Client: The target is ribosomal RNA large subunit methyltransferase H from Candidatus Falkowbacteria, possibly just one domain of it. Where does the 92-residue minibinder sit?

Target sequence: MLDITLLIIGKVKEKYWQEALAEYSKRLSPYVRLRIKELAATPFSENNKIQSKELEAKRIVEYLESSSVKKNSAQVYLLAERGKMFNSPDFALWLEKTQPLVLVLGGTLGFSDELYRRYPQISLSPLTFPHELARVVVLEQIYRATTILNNKNYHY

Starting binder: HHSSSASLRRLFRALRSFARQFLAAIFPSDRRRGREAVREVERAIRALARRGLSAEREFLRNVERILRRFGVNRDYRDLFLSIQRVLARIAH

This is the structural model for those sequences.
Amino acid sequence: MLDITLLIIGKVKEKYWQEALAEYSKRLSPYVRLRIKELAATPFSENNKIQSKELEAKRIVEYLESSSVKKNSAQVYLLAERGKMFNSPDFALWLEKTQPLVLVLGGTLGFSDELYRRYPQISLSPLTFPHELARVVVLEQIYRATTILNNKNYHY
Amino acid sequence: HHSSSASLRRLFRALRSFARQFLAAIFPSDRRRGREAVREVERAIRALARRGLSAEREFLRNVERILRRFGVNRDYRDLFLSIQRVLARIAH
């Protein structure tokens, strides 16, 4: 059974996105112990984006260095366009070997340079999605990975 | 709550919002082409809304045909359709 935490920056506001995340969580539940941890996004304006991004990064690091994450010996990755790209079969194999996983999905600001230096990155698409859509896309990719792992097991 | 008129309107708004955001990501440099693709998919969503969720299979085939006509590659078509299928099933 996979053990995955999605660390998301910013609340899911729209009810239909909340319903979509809940449906994916239900579909994943036989295969994945899934936790979704929400951290508050840092408010910003054009004049303070860099400062707000750095404050947001500090809260992310504080969570990742917390005893709950550290005690689990979780492997931490950022979801970012610059990260290692996977096709679906390779992602499934990587996911199976990379447990427990904390996958960090950034907010509107993106990740600070410090976060990019501290944590490895993966990419599941060359496309850039708005945050709420990105969460659904990630869950679909995880679901595909579980389907691949289960189907290969049944065929062998 | 699954069959209410309000729940169905939220669902179809979700299908439209997803389509707009996803297709904008596919056509970042060709916004006219992206808007044309959205209009075609929104037409299919409106037909699904009128005919009901029993027309889901026809809806997904139509959307796949639209995406192929606009040159969306197979991996992105498969991803789009998988998520649309999940969103359509929330009301069931």

Consultant: Binder helix 1 runs along target Y16, W17, E19 and L133 to the loop carrying F129 and P130. Helix 4 covers target V136 and V137, with neighbours including Y24, E140 and R144. All structures and binding outcomes here are computed predictions, with no experiment behind them.

Client: What does the binder mutation R13E do in helix 1?

Consultant: Predicted binding stays about the same. Arginine only grazes target Y16, while glutamate packs against it, but binder L79 loses contact with target R144. The starting design is kept.

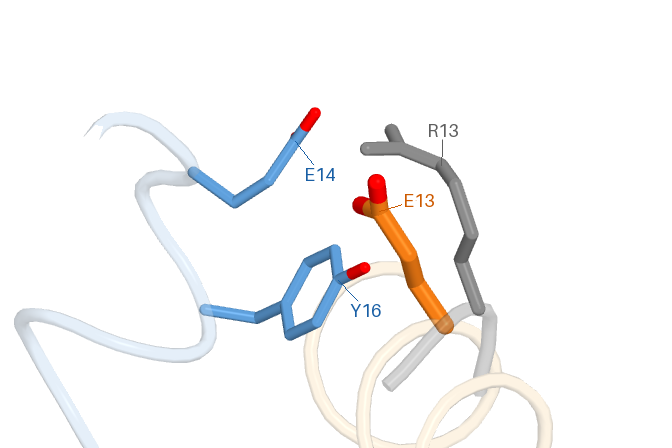
R13E is shown near target E14 and Y16, with the old side chain gray, the new one orange and target residues blue. These views use one predicted model apiece and draw its polar contacts as dashes; some don't hold up in repeat predictions, and the text doesn't count them.

Client: And D75Q, in helix 4?

Consultant: It makes no real difference to predicted binding and is set aside. Neither side chain keeps a contact with the target, which probably explains why removing the charge matters little.

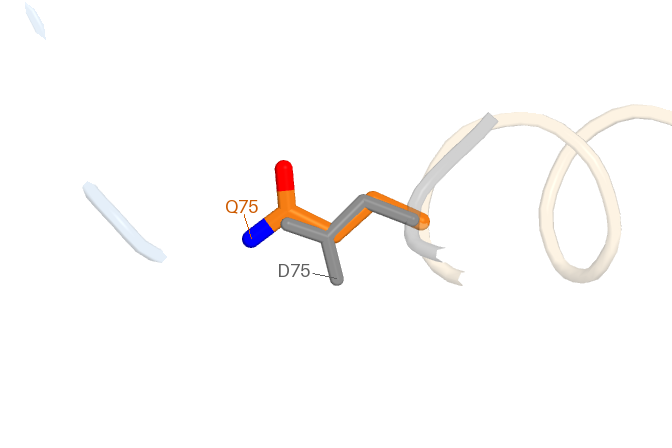
D75Q is shown, with no target residue close enough to draw.

Client: What about R13S with V86A, in helices 1 and 4?

Consultant: The pair is predicted to diminish binding sharply. Serine gives up the light touch on target Y16, and alanine keeps target Y24 but loses E23. Binder S82 gains a hydrogen bond to target E140, yet Q21 leaves target P130, and D78 and L79 leave target R144. The smaller alanine may support helix 4 less well, though neither mutation is tested alone.

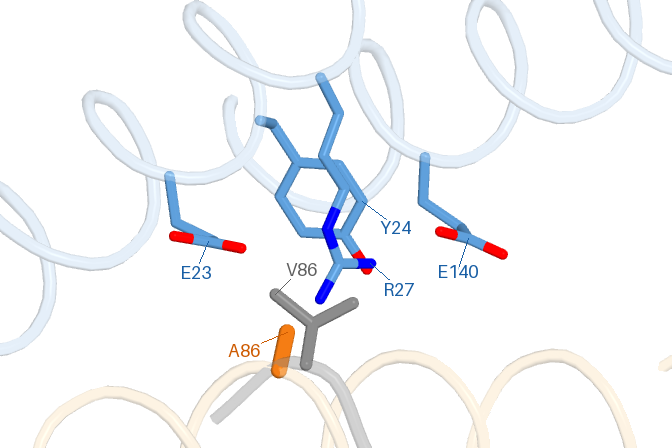
V86A is shown with target E23, Y24, R27 and E140.

Client: How do Q21E in helix 1 and H92M at the binder's end fare?

Consultant: Modelled binding holds level, and neither is adopted. Glutamate, close to glutamine in shape, still rests on target P130. Position 92 has no lasting target contact either way.

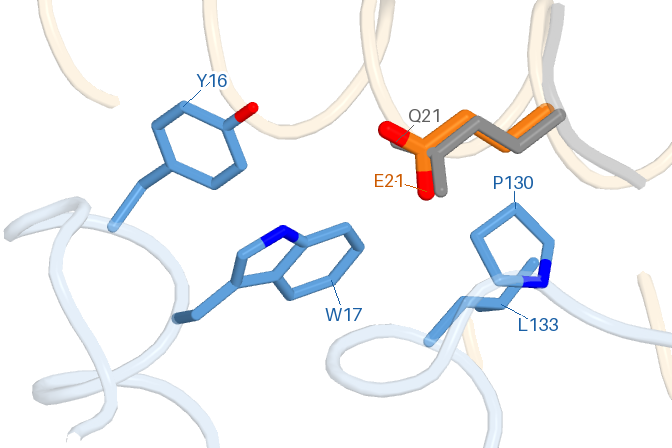
Q21E is shown with target Y16, W17, P130 and L133.

Client: Suppose A25M in helix 1 comes with S82I in helix 4?

Consultant: That is expected to diminish binding greatly. Originally, A25 lies against target F129, while S82 packs against target E140 and hydrogen-bonds to R144. The variant cannot be placed reliably, so its contacts are unknown. Both side chains grow and serine's hydroxyl disappears, so crowding or lost hydrogen bonding could be responsible.

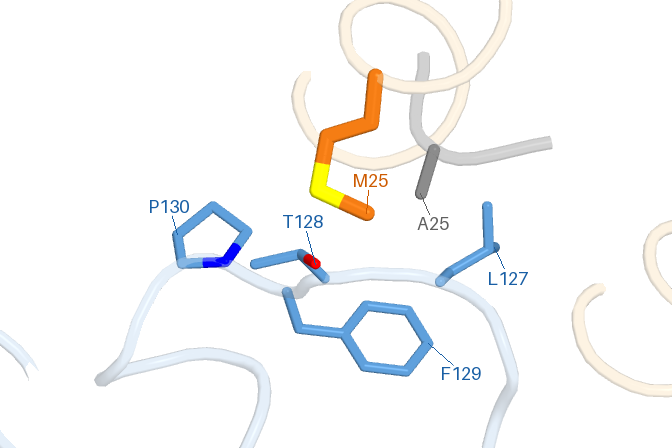
A25M is shown with target L127, T128, F129 and P130.

Client: What of R13M and I26W in helix 1, plus I83F in helix 4?

Consultant: Predicted binding is greatly diminished, with no dependable pose. Beforehand, R13 and I26 just brush target Y16 and L127 respectively, while I83 sits against target V136, V137 and E140. An aromatic ring may be too bulky there, but the other mutations could also contribute.

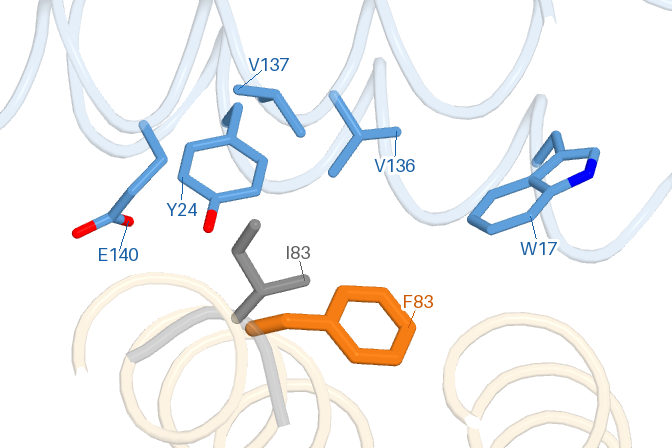
I83F is overlaid on the earlier pose, with target W17, Y24, V136, V137 and E140.

Client: And Y76F, S82Y and V86I, all in helix 4?

Consultant: Together they are predicted to diminish binding severely. In the starting design, Y76 meets target P126 and L127, S82 meets target E140 and R144, and V86 meets target E23 and Y24. The new placement is uncertain. As with S82I, a bulky residue replaces serine, hinting at limited room without proving it.

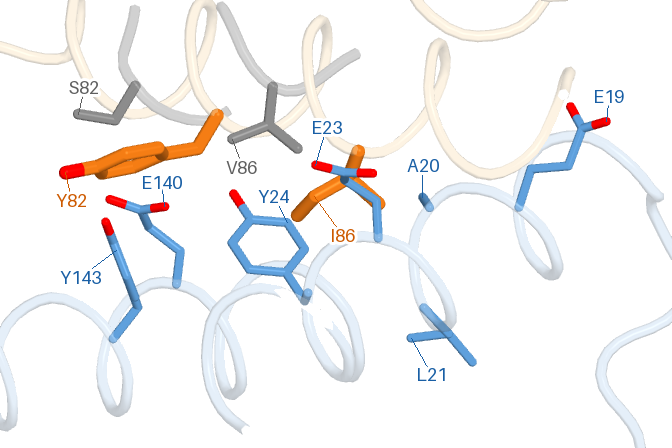
S82Y and V86I are overlaid on the earlier pose, near target residues including E23, Y24, E140 and Y143.

Client: Does R89K in helix 4 change anything?

Consultant: Predicted binding is essentially unchanged, so the start remains the best design so far. Arginine skims target R27, and lysine skims target E23 and R27. The charge is conserved and the contacts stay marginal.

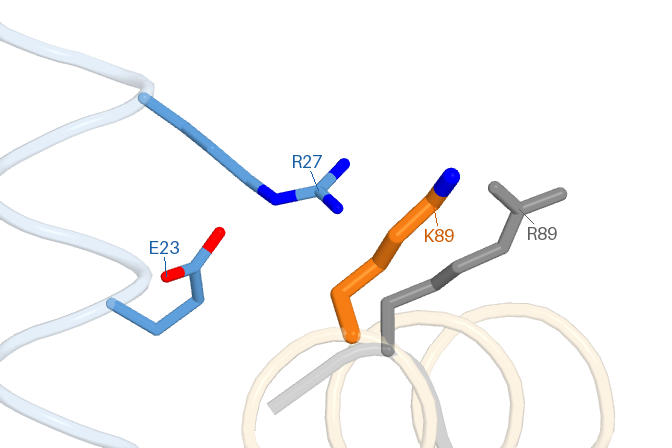
R89K is shown with target E23 and R27.

Client: What happens with A14G in helix 1 and R46D in helix 2?

Consultant: This variant is predicted to boost binding and becomes the best design so far. Alanine packs against target Y16, whereas glycine hardly reaches it. Binder L87 gains contact with target A20, and F18 loses target W17. Removing the methyl may let the helices settle differently. Position 46 has no stable target contact before or after, but its charge reversal may still contribute.

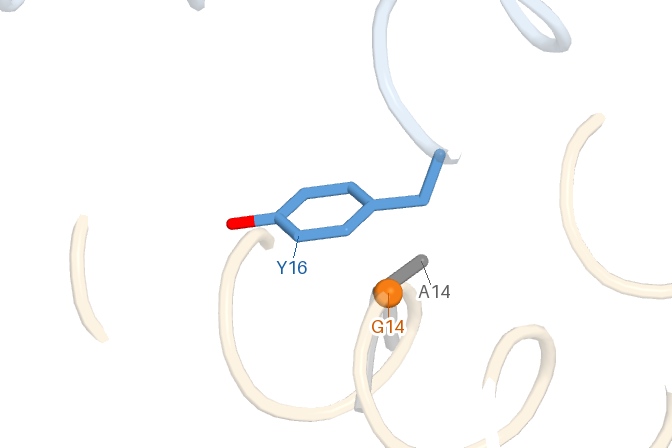
A14G is shown with target Y16.

Client: On that background, what does S17A do in helix 1?

Consultant: It boosts predicted binding and is carried forward. Serine's hydrogen bond to target Y16 goes, but alanine keeps the packing. Binder R13 now lies against target Y16 and F18 regains target W17, although I83 loses target V136. A small nonpolar group may suit this aromatic surface better, and alanine also favors a helix.

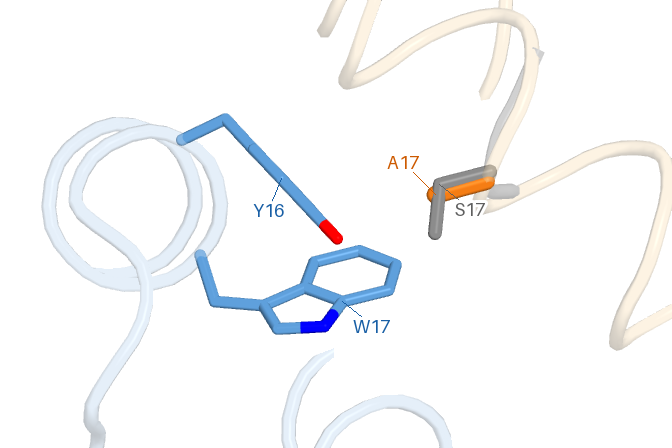
S17A is shown with target Y16 and W17.

Client: How about F18L in helix 1, S29R in a loop and N62D in helix 3?

Consultant: The trio is predicted to boost binding, giving a new best design so far. Phenylalanine contacts target W17 and L133, while leucine keeps only W17. Positions 29 and 62 make no consistent target contact in either form.

Elsewhere, binder L79 gains target V137, I83 regains target V136, and S82 hydrogen-bonds to target E140. Binder R10, I83 and V86 lose packing with target Y16, E140 and R27 respectively. The smaller leucine may let helix 4 reseat, but the credit belongs to the set.

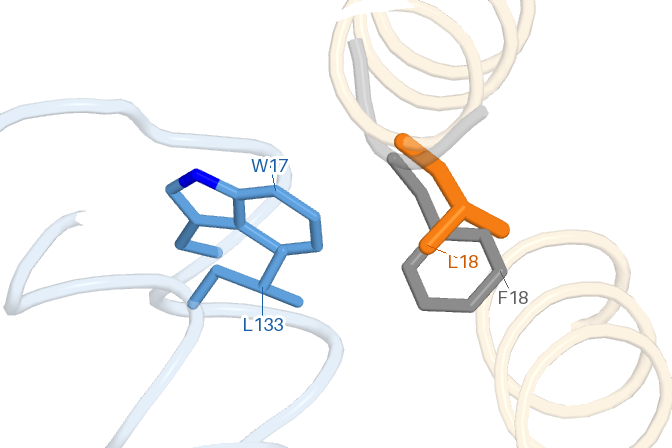
F18L is shown with target W17 and L133.

Client: What follows from R10S and A17L in helix 1, with I83Y in helix 4?

Consultant: They are expected to diminish binding heavily and are dropped. Before the change, R10 forms a salt bridge with target E19 and touches K15, A17 meets target Y16, and I83 meets target V136 and V137. No trustworthy pose emerges afterwards. Serine cannot keep the salt bridge, and the larger residues may crowd their sites.

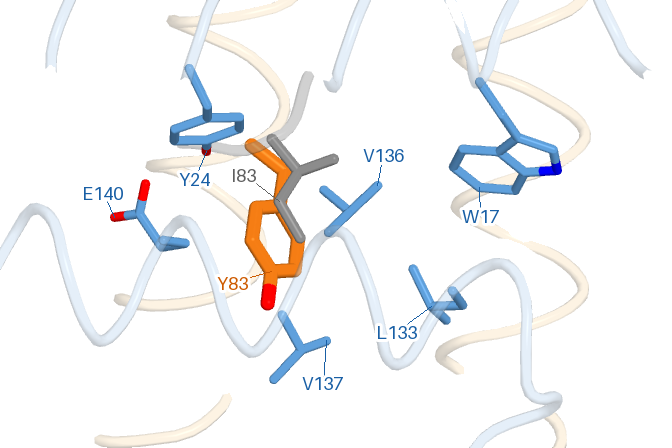
I83Y is shown with target W17, Y24, L133, V136, V137 and E140.

Client: And Y76D alone, in helix 4?

Consultant: Computed binding is about the same, and tyrosine stays. Its packing against target L127 fades to a glancing contact with aspartate, while binder F22 picks up L127, perhaps compensating.

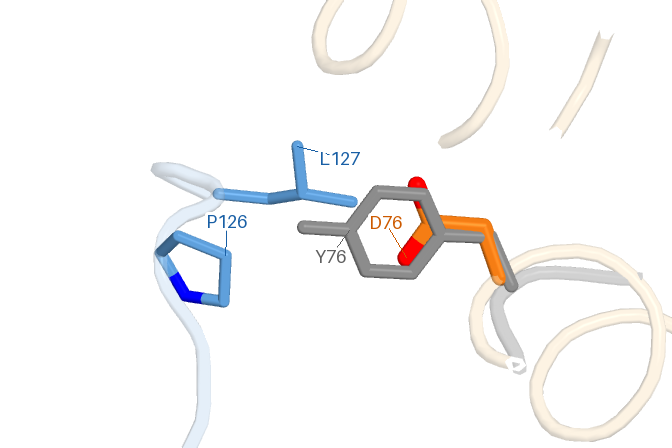
Y76D is shown with target P126 and L127.

Client: What does Q21R do in helix 1?

Consultant: This single mutation is predicted to diminish binding sharply and is not kept. Arginine still contacts target P130, but binder L18 loses target W17 and L87 loses target Y16. Since glutamate is tolerated in an earlier design, arginine's length or positive charge may be disturbing the fit.

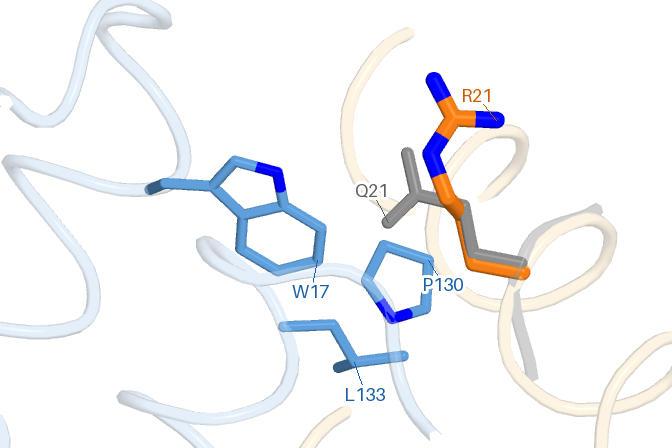
Q21R is shown with target W17, P130 and L133.

Client: What about L18F in helix 1, with L79F and L87A in helix 4?

Consultant: Modelled binding is greatly diminished, and the binder's position becomes uncertain. In the best design so far, L18 touches target W17, L79 touches target V137 and E140, and L87 touches target Y16 and W17. Adding rings while trimming L87 plausibly spoils the shape match, though the effects cannot be separated.

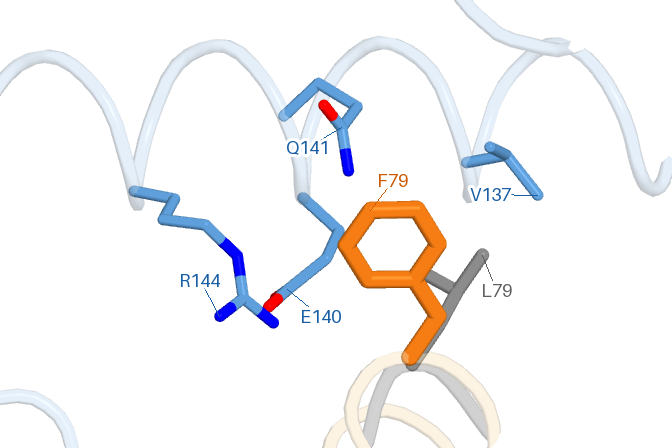
L79F is shown with target V137, E140, Q141 and R144.

Client: How does F22M in helix 1 compare?

Consultant: It leaves predicted binding much as it is, so phenylalanine remains. Both side chains lie against target F129 and L133, suggesting that hydrophobic bulk suffices here without a ring.

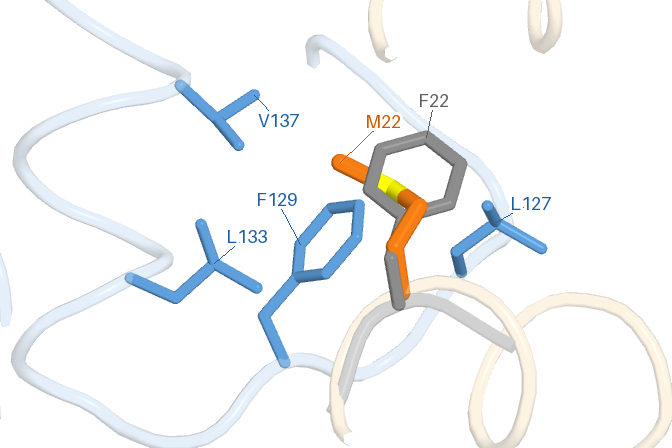
F22M is shown with target L127, F129, L133 and V137.

Client: And R10K in helix 1, with L79I and I83P in helix 4?

Consultant: These are predicted to diminish binding severely, leaving no reliable pose. Previously, R10 pairs with target E19, while L79 and I83 together cover target V136, V137 and E140. Proline lacks the backbone hydrogen needed within a helix, making it a likely culprit, but the two milder mutations are not cleared.

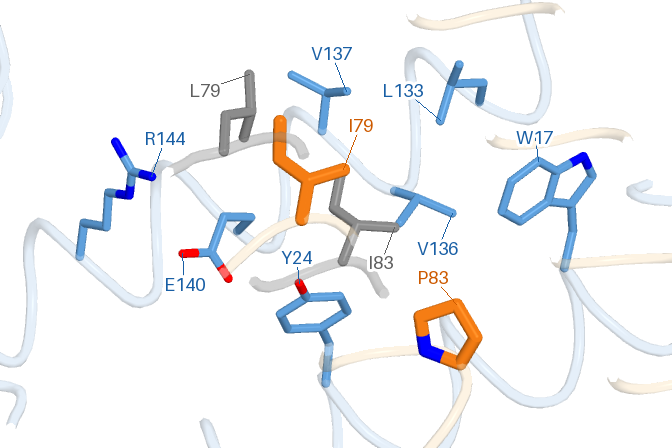
L79I and I83P are overlaid on the earlier pose, near target residues including V136, V137, E140 and R144.

Client: Which design comes out best overall?

Consultant: The one carrying A14G, S17A, F18L, S29R, R46D and N62D. Together they are predicted to boost binding greatly over the start, with a confidently modelled interface.

Final binder: HHSSSASLRRLFRGLRALARQFLAAIFPRDRRRGREAVREVERAIDALARRGLSAEREFLRDVERILRRFGVNRDYRDLFLSIQRVLARIAH

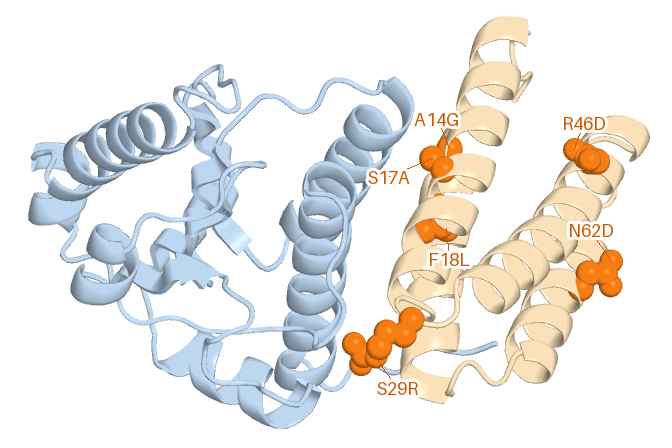
The final complex is shown with the target pale blue, the binder pale orange and side chains that differ from the start as orange spheres.

Client: So what does this target want from a binder?

Consultant: The predictions favor two helices with closely fitting, largely nonpolar faces. Against target Y16 and W17, they favor alanine at binder position 17, the only gain isolated by a single mutation, alongside G14, L18 and L87. Binder position 22 takes phenylalanine or methionine against target F129 and L133, with Q21 and a small A25 along the target loop.

On helix 4, aliphatic L79 and I83 cover target V136 and V137, while V86 meets target Y24 and I90 meets target Y16. The favored design also keeps polar links from binder R10 to target E19 and from binder S82 to target E140. Binder positions 75, 76, 89 and 92 tolerate the replacements tried.

The clearest thing to avoid is arginine at binder position 21. With less certainty, because those mutations come in groups, the predictions also disfavor bulk at 17, 25, 26 or 82, aromatic rings at 79 or 83, proline at 83, and alanine at 86 or 87.